# Side-chain edits in a minibinder against a DUF4136 protein

A phenylalanine next to a proline, on a short helix, is the most distinctive residue of this site on a DUF4136 domain-containing protein from Gammaproteobacteria. The binder was a 79-residue, two-helix design. All structures and outcomes here come from a structural model and remain unverified predictions.

Target sequence: MFKKFFLTFFSLILFTGCSVNPISTQKTATFDISDYQSFSISMSGASDEVRVSPFTASGLRDEFKNQLEALSLVLNEESPDVTFRISLAIEENERYRTRLVYSRGYYFYNDPFYNFYDDDDRSFIRITAEDVDGKPLWTGLRSIKYVRTQLVLSEEEIAKYIQSFIDELIAG

Starting binder: SMTREELEAMNREAMELDERYEREDLEELERFVREVISPRQSPEEAAAFFERNAAKIRAHIARIREEFARQFRERLARL

Predicted starting complex, target first:
């Protein structure tokens, strides 16, 4: 009896540990990506608050395009069934802002520009699927690290982040 | 797929952004030194704080420029 409970309890712990999802999603009740055949991709203009290299922005768009094409969707920039909007945003985290202000007050004990270049600030990648009328159908949000001067992602990082959005997009 | 001309334009944009960001960060450092450091430190200590951190900013931007040059060459080679 006791060994059976332990095995059942242990199995539940393992499954919950495997379910960690870094993407926060919302969607309409009927959204299913398999209902769509063509797409376009738009990069949102929220980037004046987040410094993003043109190579990173281009890489995110291109990787997302490639993975959508691997799902058999066809790029159609003129008349898509669905438009994906990729945007970057900063969450102004007062906790992180307070640490910077606090460091200013205690310069001799903390170098405020060392913290200035740390990964303390948070940025987000948001990808939103929109119908032909611009109505949101599905959205995913993921936090990323942000270097104060500029967001620069490697091809490996881009592939990883885009894959996570695609996995959630298919999971519905 | 990106043409050579589009890739070259993107690289120029990246370089212009690096110049702007370096300038903006140095201006922010200057404000911080004026408002926070100088009232609490000697002029010599404030100058040293500025020069130390300005060097960090310039070195960081230089590393980004090197990474962009590498990414540009890699993409150009694939055209």
């Amino acid at each position: 009896m006791f060994k059976k409970f332990f095995l059942t309890f242990f199995s539940l712990i393992l499954f919950t540990g495997c379910s960690v999802n870094p993407i926060s999603t919302q969607k309409t009740a009927t959204f299913d990506i398999s209902d769509y055949q063509s797409f376009s991709i738009s990069m949102s203009g929220a980037s004046d608050e987040v410094r993003v290299s043109p190579f990173t922005a281009s890489g995110l768009r291109d990787e997302f395009k490639n993975q959508l094409e691997a799902l058999s969707l066809v790029l159609n920039e003129e008349s898509p069934d669905v438009t994906f909007r990729i945007s970057l945003a900063i969450e102004e985290n007062e906790r992180y802002r307070t640490r910077l202000v606090y460091s200013r007050g205690y310069y001799f004990y903390n170098d405020p520009f060392y913290n200035f270049y740390d990964d303390d600030d948070r940025s987000f990648i948001r990808i939103t699927a929109e119908d032909v009328d611009g109505k949101p159908l599905w959205t995913g949000l993921r936090s990323i690290k942000y270097v104060r001067t500029q967001l620069v992602l490697s091809e490996e990082e881009i592939a990883k982040y885009i894959q996570s959005f695609i996995d959630e997009l298919i999971a519905g | 797929s990106m043409t050579r001309e589009e890739l070259e334009a993107m690289n120029r944009e990246a370089m212009e952004l690096d110049e702007r960001y370096e300038r903006e960060d140095l201006e922010e450092l200057e404000r911080f030194v004026r408002e926070v450091i100088s009232p609490r430190q000697s002029p010599e200590e404030a100058a040293a704080f500025f020069e130390r951190n300005a060097a960090k900013i310039r070195a960081h931007i230089a590393r980004i420029r090197e990474e962009f040059a590498r990414q540009f060459r890699e993409r150009l080679a694939r055209l």

That phenylalanine is target Phe55, which initially lay against both binder helices. All edits were made in the binder, and each mutant was compared with the parent, the best design up to that point.

## p.Asp18Leu + p.Tyr21Glu + p.Arg52Val

This mutant was predicted to be severely damaging, and no reliable pose was found. In the parent, Asp18 hydrogen-bonded to target Gln150, Tyr21 lay against target Arg51 and Gln150, and Arg52 had no consistent partner. Leucine cannot keep that bond and glutamate lacks a ring, so weakened contact around Gln150 was a plausible cause.

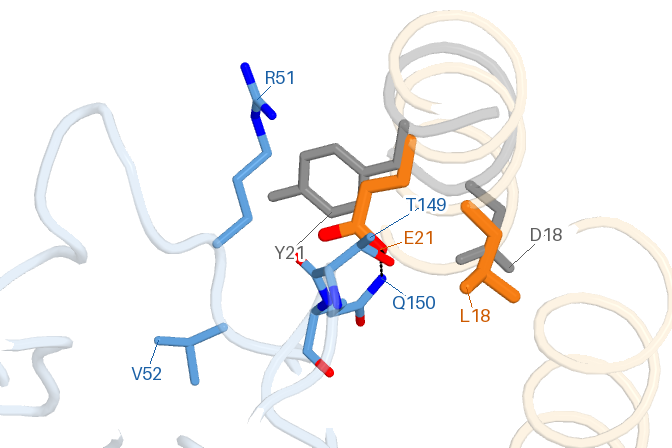
p.Tyr21Glu and p.Asp18Leu near target Arg51 and Gln150, with old side chains gray, new ones orange and target residues blue. These views use one predicted model apiece and draw its polar contacts as dashes; the text goes by what most predictions agree on, which may be fewer bonds.

## p.Met10Arg + p.Asp25Ser + p.Ile64Val

The predicted effect was strongly negative, with no dependable placement of the binder. Met10 had covered target Pro54, Phe55 and Ser58, Asp25 had paired with target Arg51, and Ile64 had only grazed the target. A charged arginine may have suited the largely nonpolar patch poorly, although it was not tested alone.

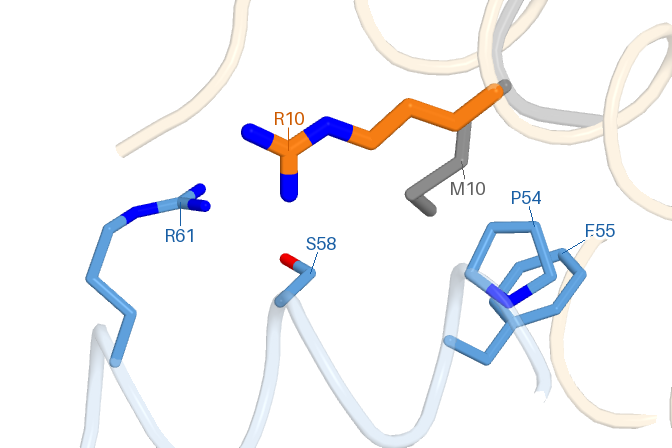
p.Met10Arg, overlaid on the parent's pose, near target Pro54, Phe55 and Ser58.

## p.Met10Leu + p.Phe32His

These edits were predicted to be advantageous. Leu10, nonpolar like methionine, kept the contacts with target Pro54, Phe55 and Ser58. His32 reached target Pro112 and Phe113, whereas Phe32 had lacked a stable contact. Binder Phe49 also gained target Asp111 and Phe113, while Glu28 left target Phe116. Broader coverage of this loop may explain the gain, and the mutant became the parent.

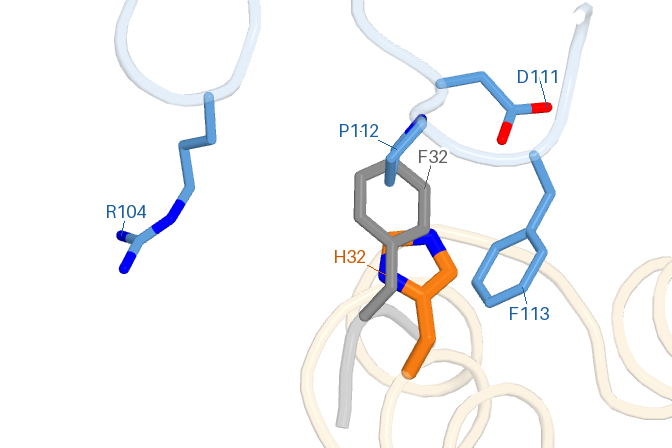
p.Phe32His beside target Pro112 and Phe113.

## p.Met2Asn + p.His32Leu

The pair was predicted to be very harmful and left the pose uncertain. Met2 had only brushed target Ser58 and Asp62, whereas His32 had rested on target Pro112 and Phe113. Losing the polar ring was the likelier cause, since nonpolar phenylalanine had also failed to hold this loop.

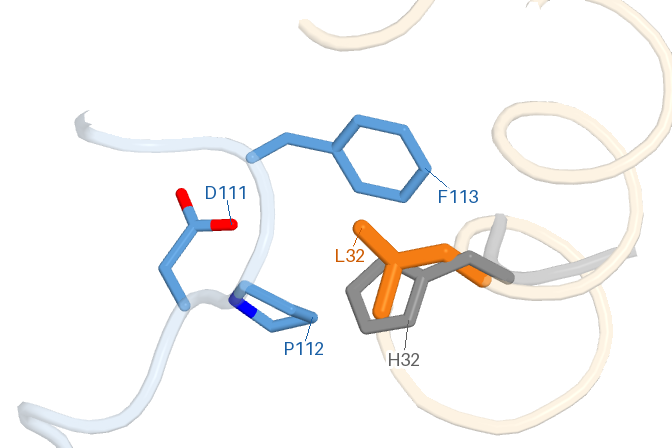
p.His32Leu, overlaid on the parent's pose, near target Pro112 and Phe113.

## p.Phe49Asn + p.His60Asn

This mutant was predicted to be tolerated, and the parent was retained. Asn49 gave up the packing on target Asp111 and Phe113 and only skimmed target Asn110. In a shifted pose, position 60 exchanged packing on target Tyr117 for hydrogen bonds to target Tyr106 and Thr149. Gains and losses may have cancelled.

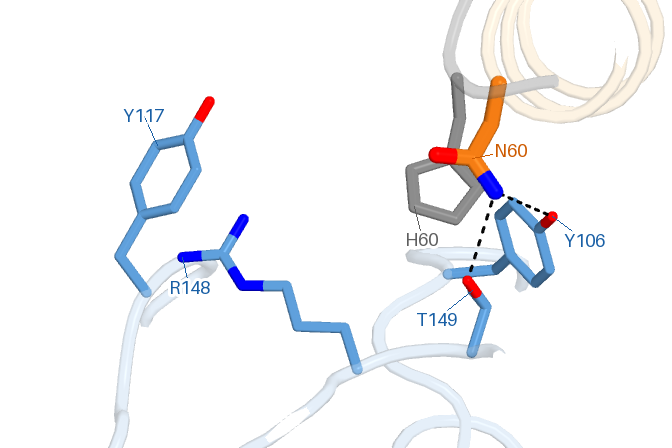
p.His60Asn among target Tyr106, Tyr117 and Thr149.

## p.Glu13Phe + p.Tyr21Glu

The predicted effect was negative. Phe13 stayed on target Pro54, but position 21 moved from target Arg51 and Gln150 to Val50. The pose shifted, and binder Glu24 and Asp25 lost their salt bridges to Arg51. An extra acid thus brought no extra charge pairing, suggesting that the tyrosine had helped position this helix.

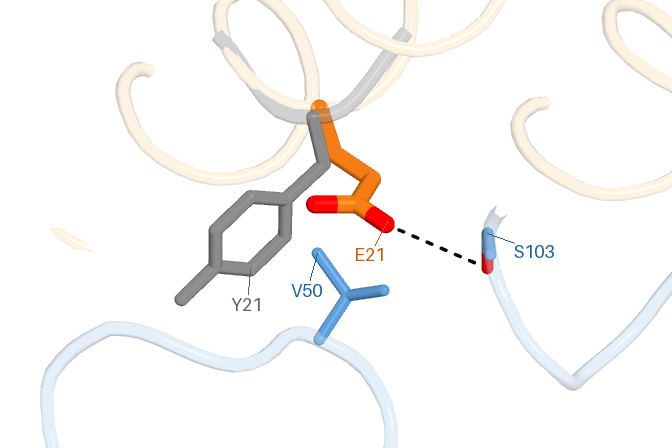
p.Tyr21Glu near target Val50 and Ser103, with the parent overlaid on the new pose.

## p.Asp25Ser + p.His60Glu + p.Phe68His

Together these edits were predicted to be helpful, and all were carried forward. His68 kept a ring against target Ser53 and Phe55 and added a hydrogen bond to Ser53, which phenylalanine cannot make. Ser25 replaced a salt bridge to target Arg51 with a hydrogen bond, and position 60 moved from target Tyr117 to Arg148 and Thr149. Binder Leu29 and His32 switched to target Phe116, and His32 bonded to target Tyr114. No edit could be credited alone, but Ser25 was evidently acceptable here.

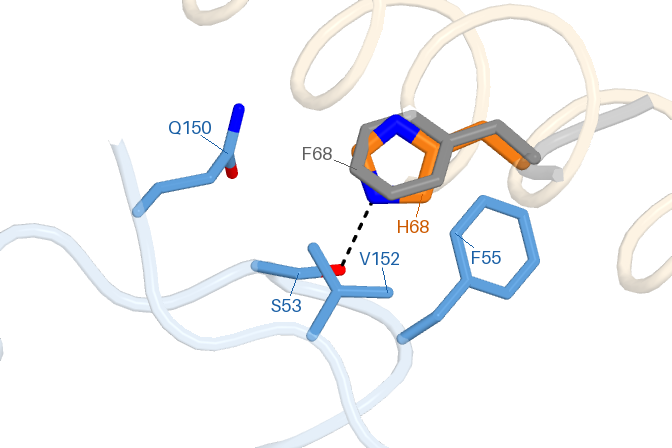
p.Phe68His beside target Ser53, Phe55 and Val152.

## p.Phe49Gln + p.Phe72Glu

The combination was predicted to be highly damaging, and the model could not place it reliably. Phe49 had lain against target Tyr114 and Phe116, and Phe72 against target Phe55. Because a polar residue at 49 had been tolerated in an earlier parent, the charge introduced beside Phe55 was the stronger suspect.

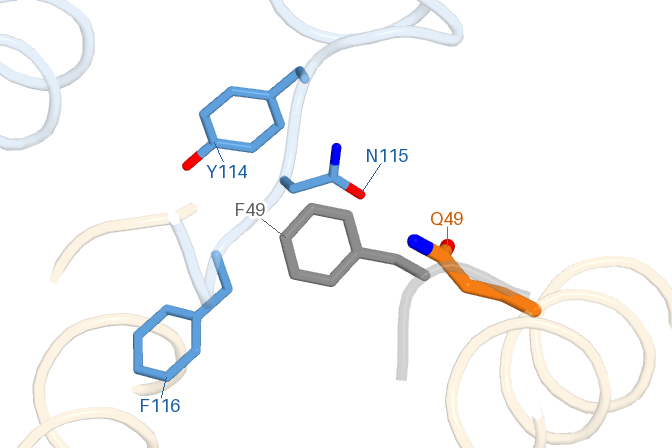
p.Phe49Gln, overlaid on the parent's pose, near target Tyr114 and Phe116.

## p.Glu13Lys + p.Arg52Glu

Both charge reversals together were predicted to be harmless, but were not adopted. Lys13 touched target Pro54 as glutamate had, probably through its carbon chain. Glu52 lost the arginine's hydrogen bonds to target Asn115 and the Tyr114 backbone, which therefore appeared dispensable.

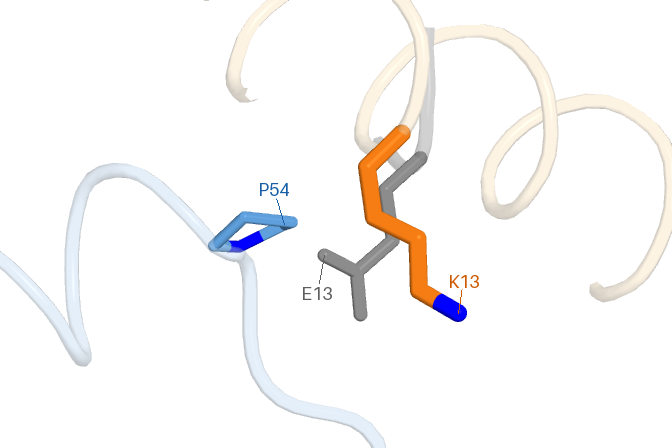
p.Glu13Lys beside target Pro54.

## p.Leu10Phe + p.Tyr21Arg

This mutant was predicted to be harmful. Phe10 retained leucine's target partners, although binder Asn11 left target Phe55 and Leu17 left target Pro54. Arg21 bonded to the backbone of target Arg148 and Thr149 but brought a positive charge close to target Arg51. Either repulsion or the added bulk at 10 may have outweighed the new bonds.

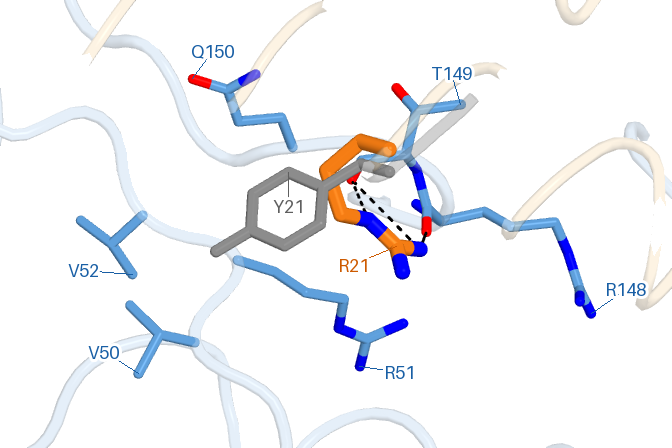
p.Tyr21Arg among target Arg51, Arg148 and Thr149.

## p.Arg40Lys + p.Glu45Asp + p.Asn53Glu

The predicted effect was neutral, so the parent stood. Lys40 loosened the contact with target Tyr109, and Asp45, replacing an unengaged glutamate, only grazed target Asn110. Glu53 preserved both the packing and the backbone hydrogen bond at target Phe116, consistent with either polar side chain serving there.

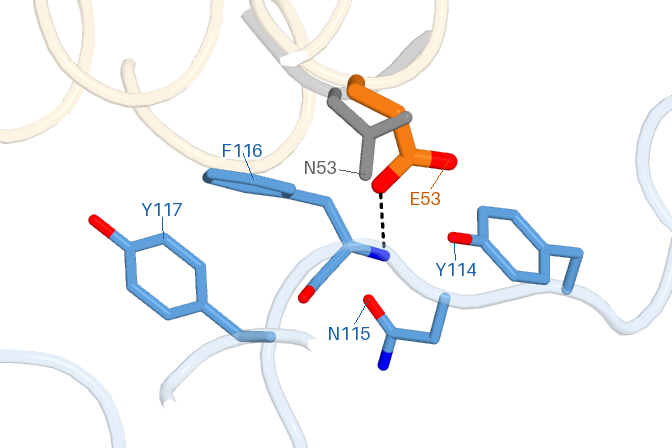
p.Asn53Glu near target Asn115, Phe116 and Tyr117.

## p.Met2Ala + p.Glu28Gln + p.Arg75Tyr

A large negative effect was predicted. Tyr75 still touched target Phe55 but lost arginine's hydrogen bonds to the Phe55 backbone and target Ser58. Gln28 left target Phe116, and Ala2 gave up a marginal contact. The missing bonds were a likely contributor, as arginine can pack and donate several hydrogen bonds at once.

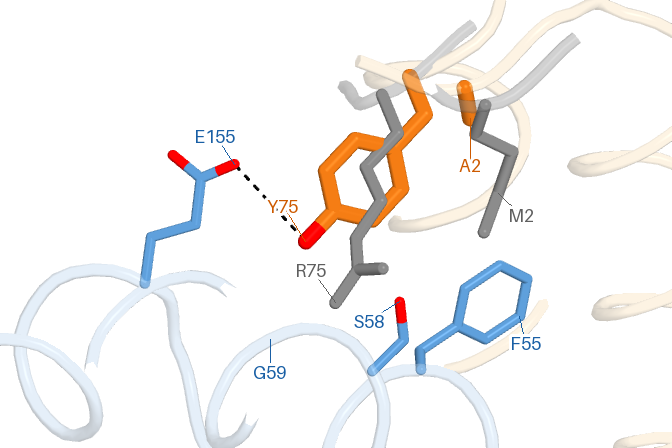
p.Arg75Tyr and p.Met2Ala with target Phe55 and Ser58.

## p.Leu17Phe + p.Arg75Met

These edits were predicted to be severely harmful. Phe17 kept target Pro54 and added Ser47, while binder Glu24 lost its salt bridge to target Arg51. Met75, like tyrosine, preserved packing on target Phe55 without either hydrogen bond, again suggesting that packing alone was insufficient.

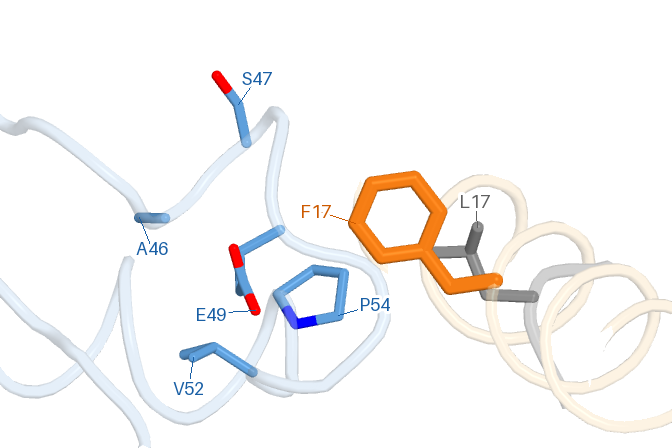
p.Leu17Phe between target Ser47 and Pro54.

## p.Tyr21Ile + p.His68Asn + p.Arg75Phe

The mutant was predicted to be strongly damaging. Ile21 kept the contacts with target Arg51 and Gln150, though binder Glu24 lost its salt bridge. Asn68 retained the bond to target Ser53 and added one to Gln150. Phe75 lay on target Phe55 without hydrogen bonds. That loss accompanied every Arg75 replacement and was the simplest shared explanation, although none was tested singly.

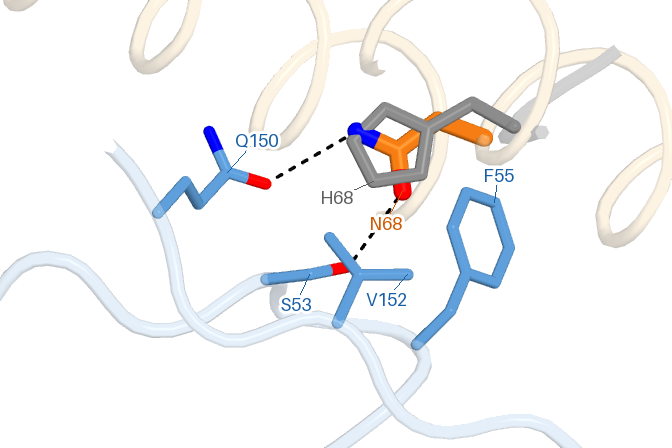
p.His68Asn among target Ser53, Phe55 and Gln150.

## p.Leu7Val + p.Phe49Ile

The predicted effect of this pair was negative. Val7 lost a faint contact with target Phe55, Ile49 no longer reached target Tyr114 or Phe116, and binder Glu24 parted from target Arg51. The shorter side chains may have cost packing, but the tolerated Asn49 mutant argued against a strict need for a ring at 49.

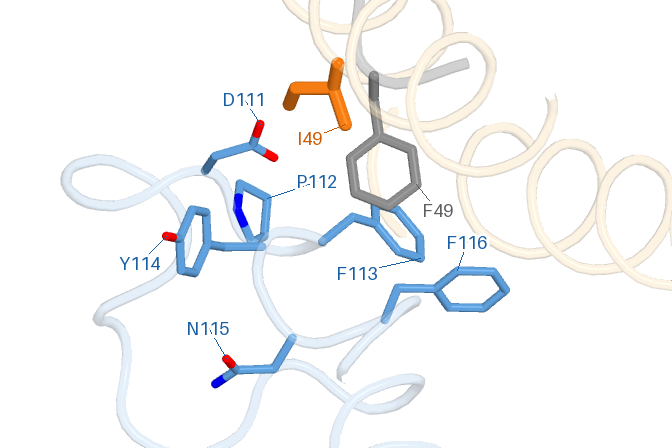
p.Phe49Ile near target Tyr114 and Phe116.

## p.Gln41Met + p.Ile61Phe

These edits were predicted to be advantageous and entered the parent. Met41 traded glutamine's hydrogen bond to the backbone of target Tyr109 for packing on both Tyr106 and Tyr109. Phe61 touched target Thr149, as isoleucine had. Methionine's flexible, nonpolar chain probably suited the two rings, but the contacts explained the gain only partly, since several others were lost.

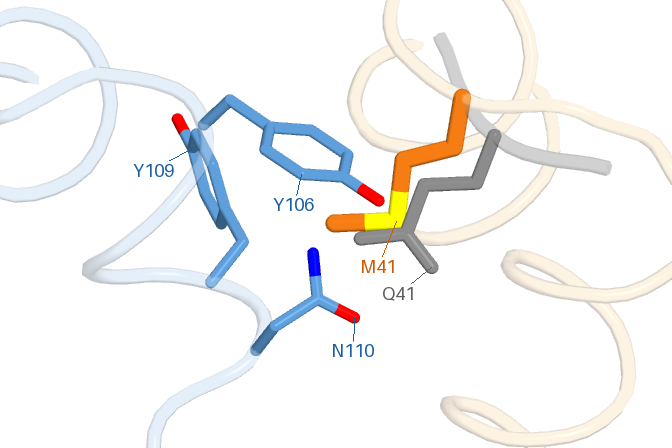
p.Gln41Met beside target Tyr106 and Tyr109.

## p.Glu13Ile + p.Ala14Arg

This mutant was predicted to be highly damaging and had no reliable pose. Glu13 had touched target Pro54, and Ala14 had sat against both Pro54 and Phe55. Position 13 had already accepted lysine, so crowding by a long, charged arginine at 14 was the more plausible cause.

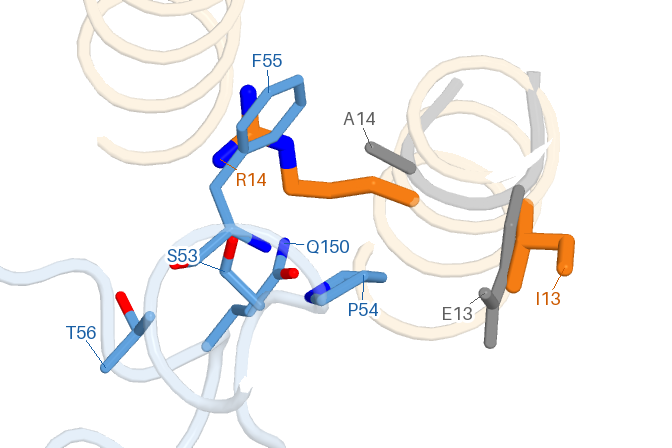
p.Ala14Arg and p.Glu13Ile, overlaid on the parent's pose, near target Pro54 and Phe55.

## The resulting design and the target's preferences

The best design carried p.Met10Leu + p.Asp25Ser + p.Phe32His + p.Gln41Met + p.His60Glu + p.Ile61Phe + p.Phe68His. It was predicted to be far better than the start, with a confidently modelled interface.

Final binder: SMTREELEALNREAMELDERYERESLEELERHVREVISPRMSPEEAAAFFERNAAKIRAEFARIREEHARQFRERLARL

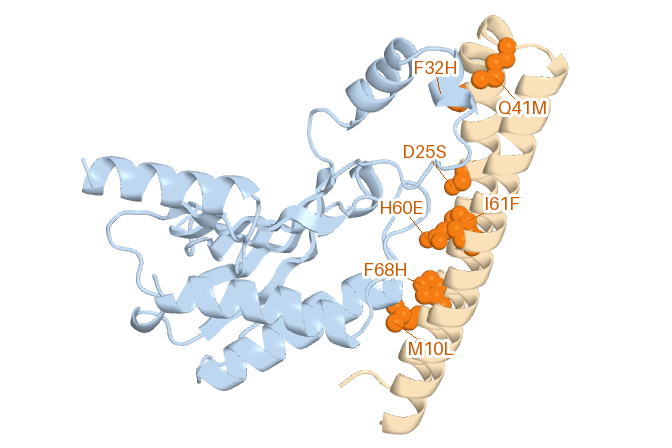
The final complex, with the target pale blue, the binder pale orange and side chains that differ from the start as orange spheres.

Because edits always came in groups, preferences at single positions remained inferences. Around target Pro54 and Phe55, the predictions favored a close nonpolar cover from binder Leu10, Ala14, Leu17 and Phe72. They also favored residues that both packed and hydrogen-bonded at its edge: His68 to target Ser53, and especially Arg75 to target Ser58 and the Phe55 backbone.

At target Arg51 and Gln150, the favored binder residues were Tyr21 for packing, Asp18 and Ser25 for hydrogen bonds, and Glu24 and Glu28 for salt bridges. Along the target's aromatic stretch from Tyr106 to Tyr117, they were Leu29, His32, Met41 and Phe49, while Glu60 and Phe61 covered target Thr149. Binder positions 13, 40, 45, 52 and 53 accepted other polar residues.

The predictions disfavored charges at binder positions 10, 14 and 72, leucine at 32, replacement of Tyr21, and side chains at 75 that packed without keeping arginine's hydrogen bonds.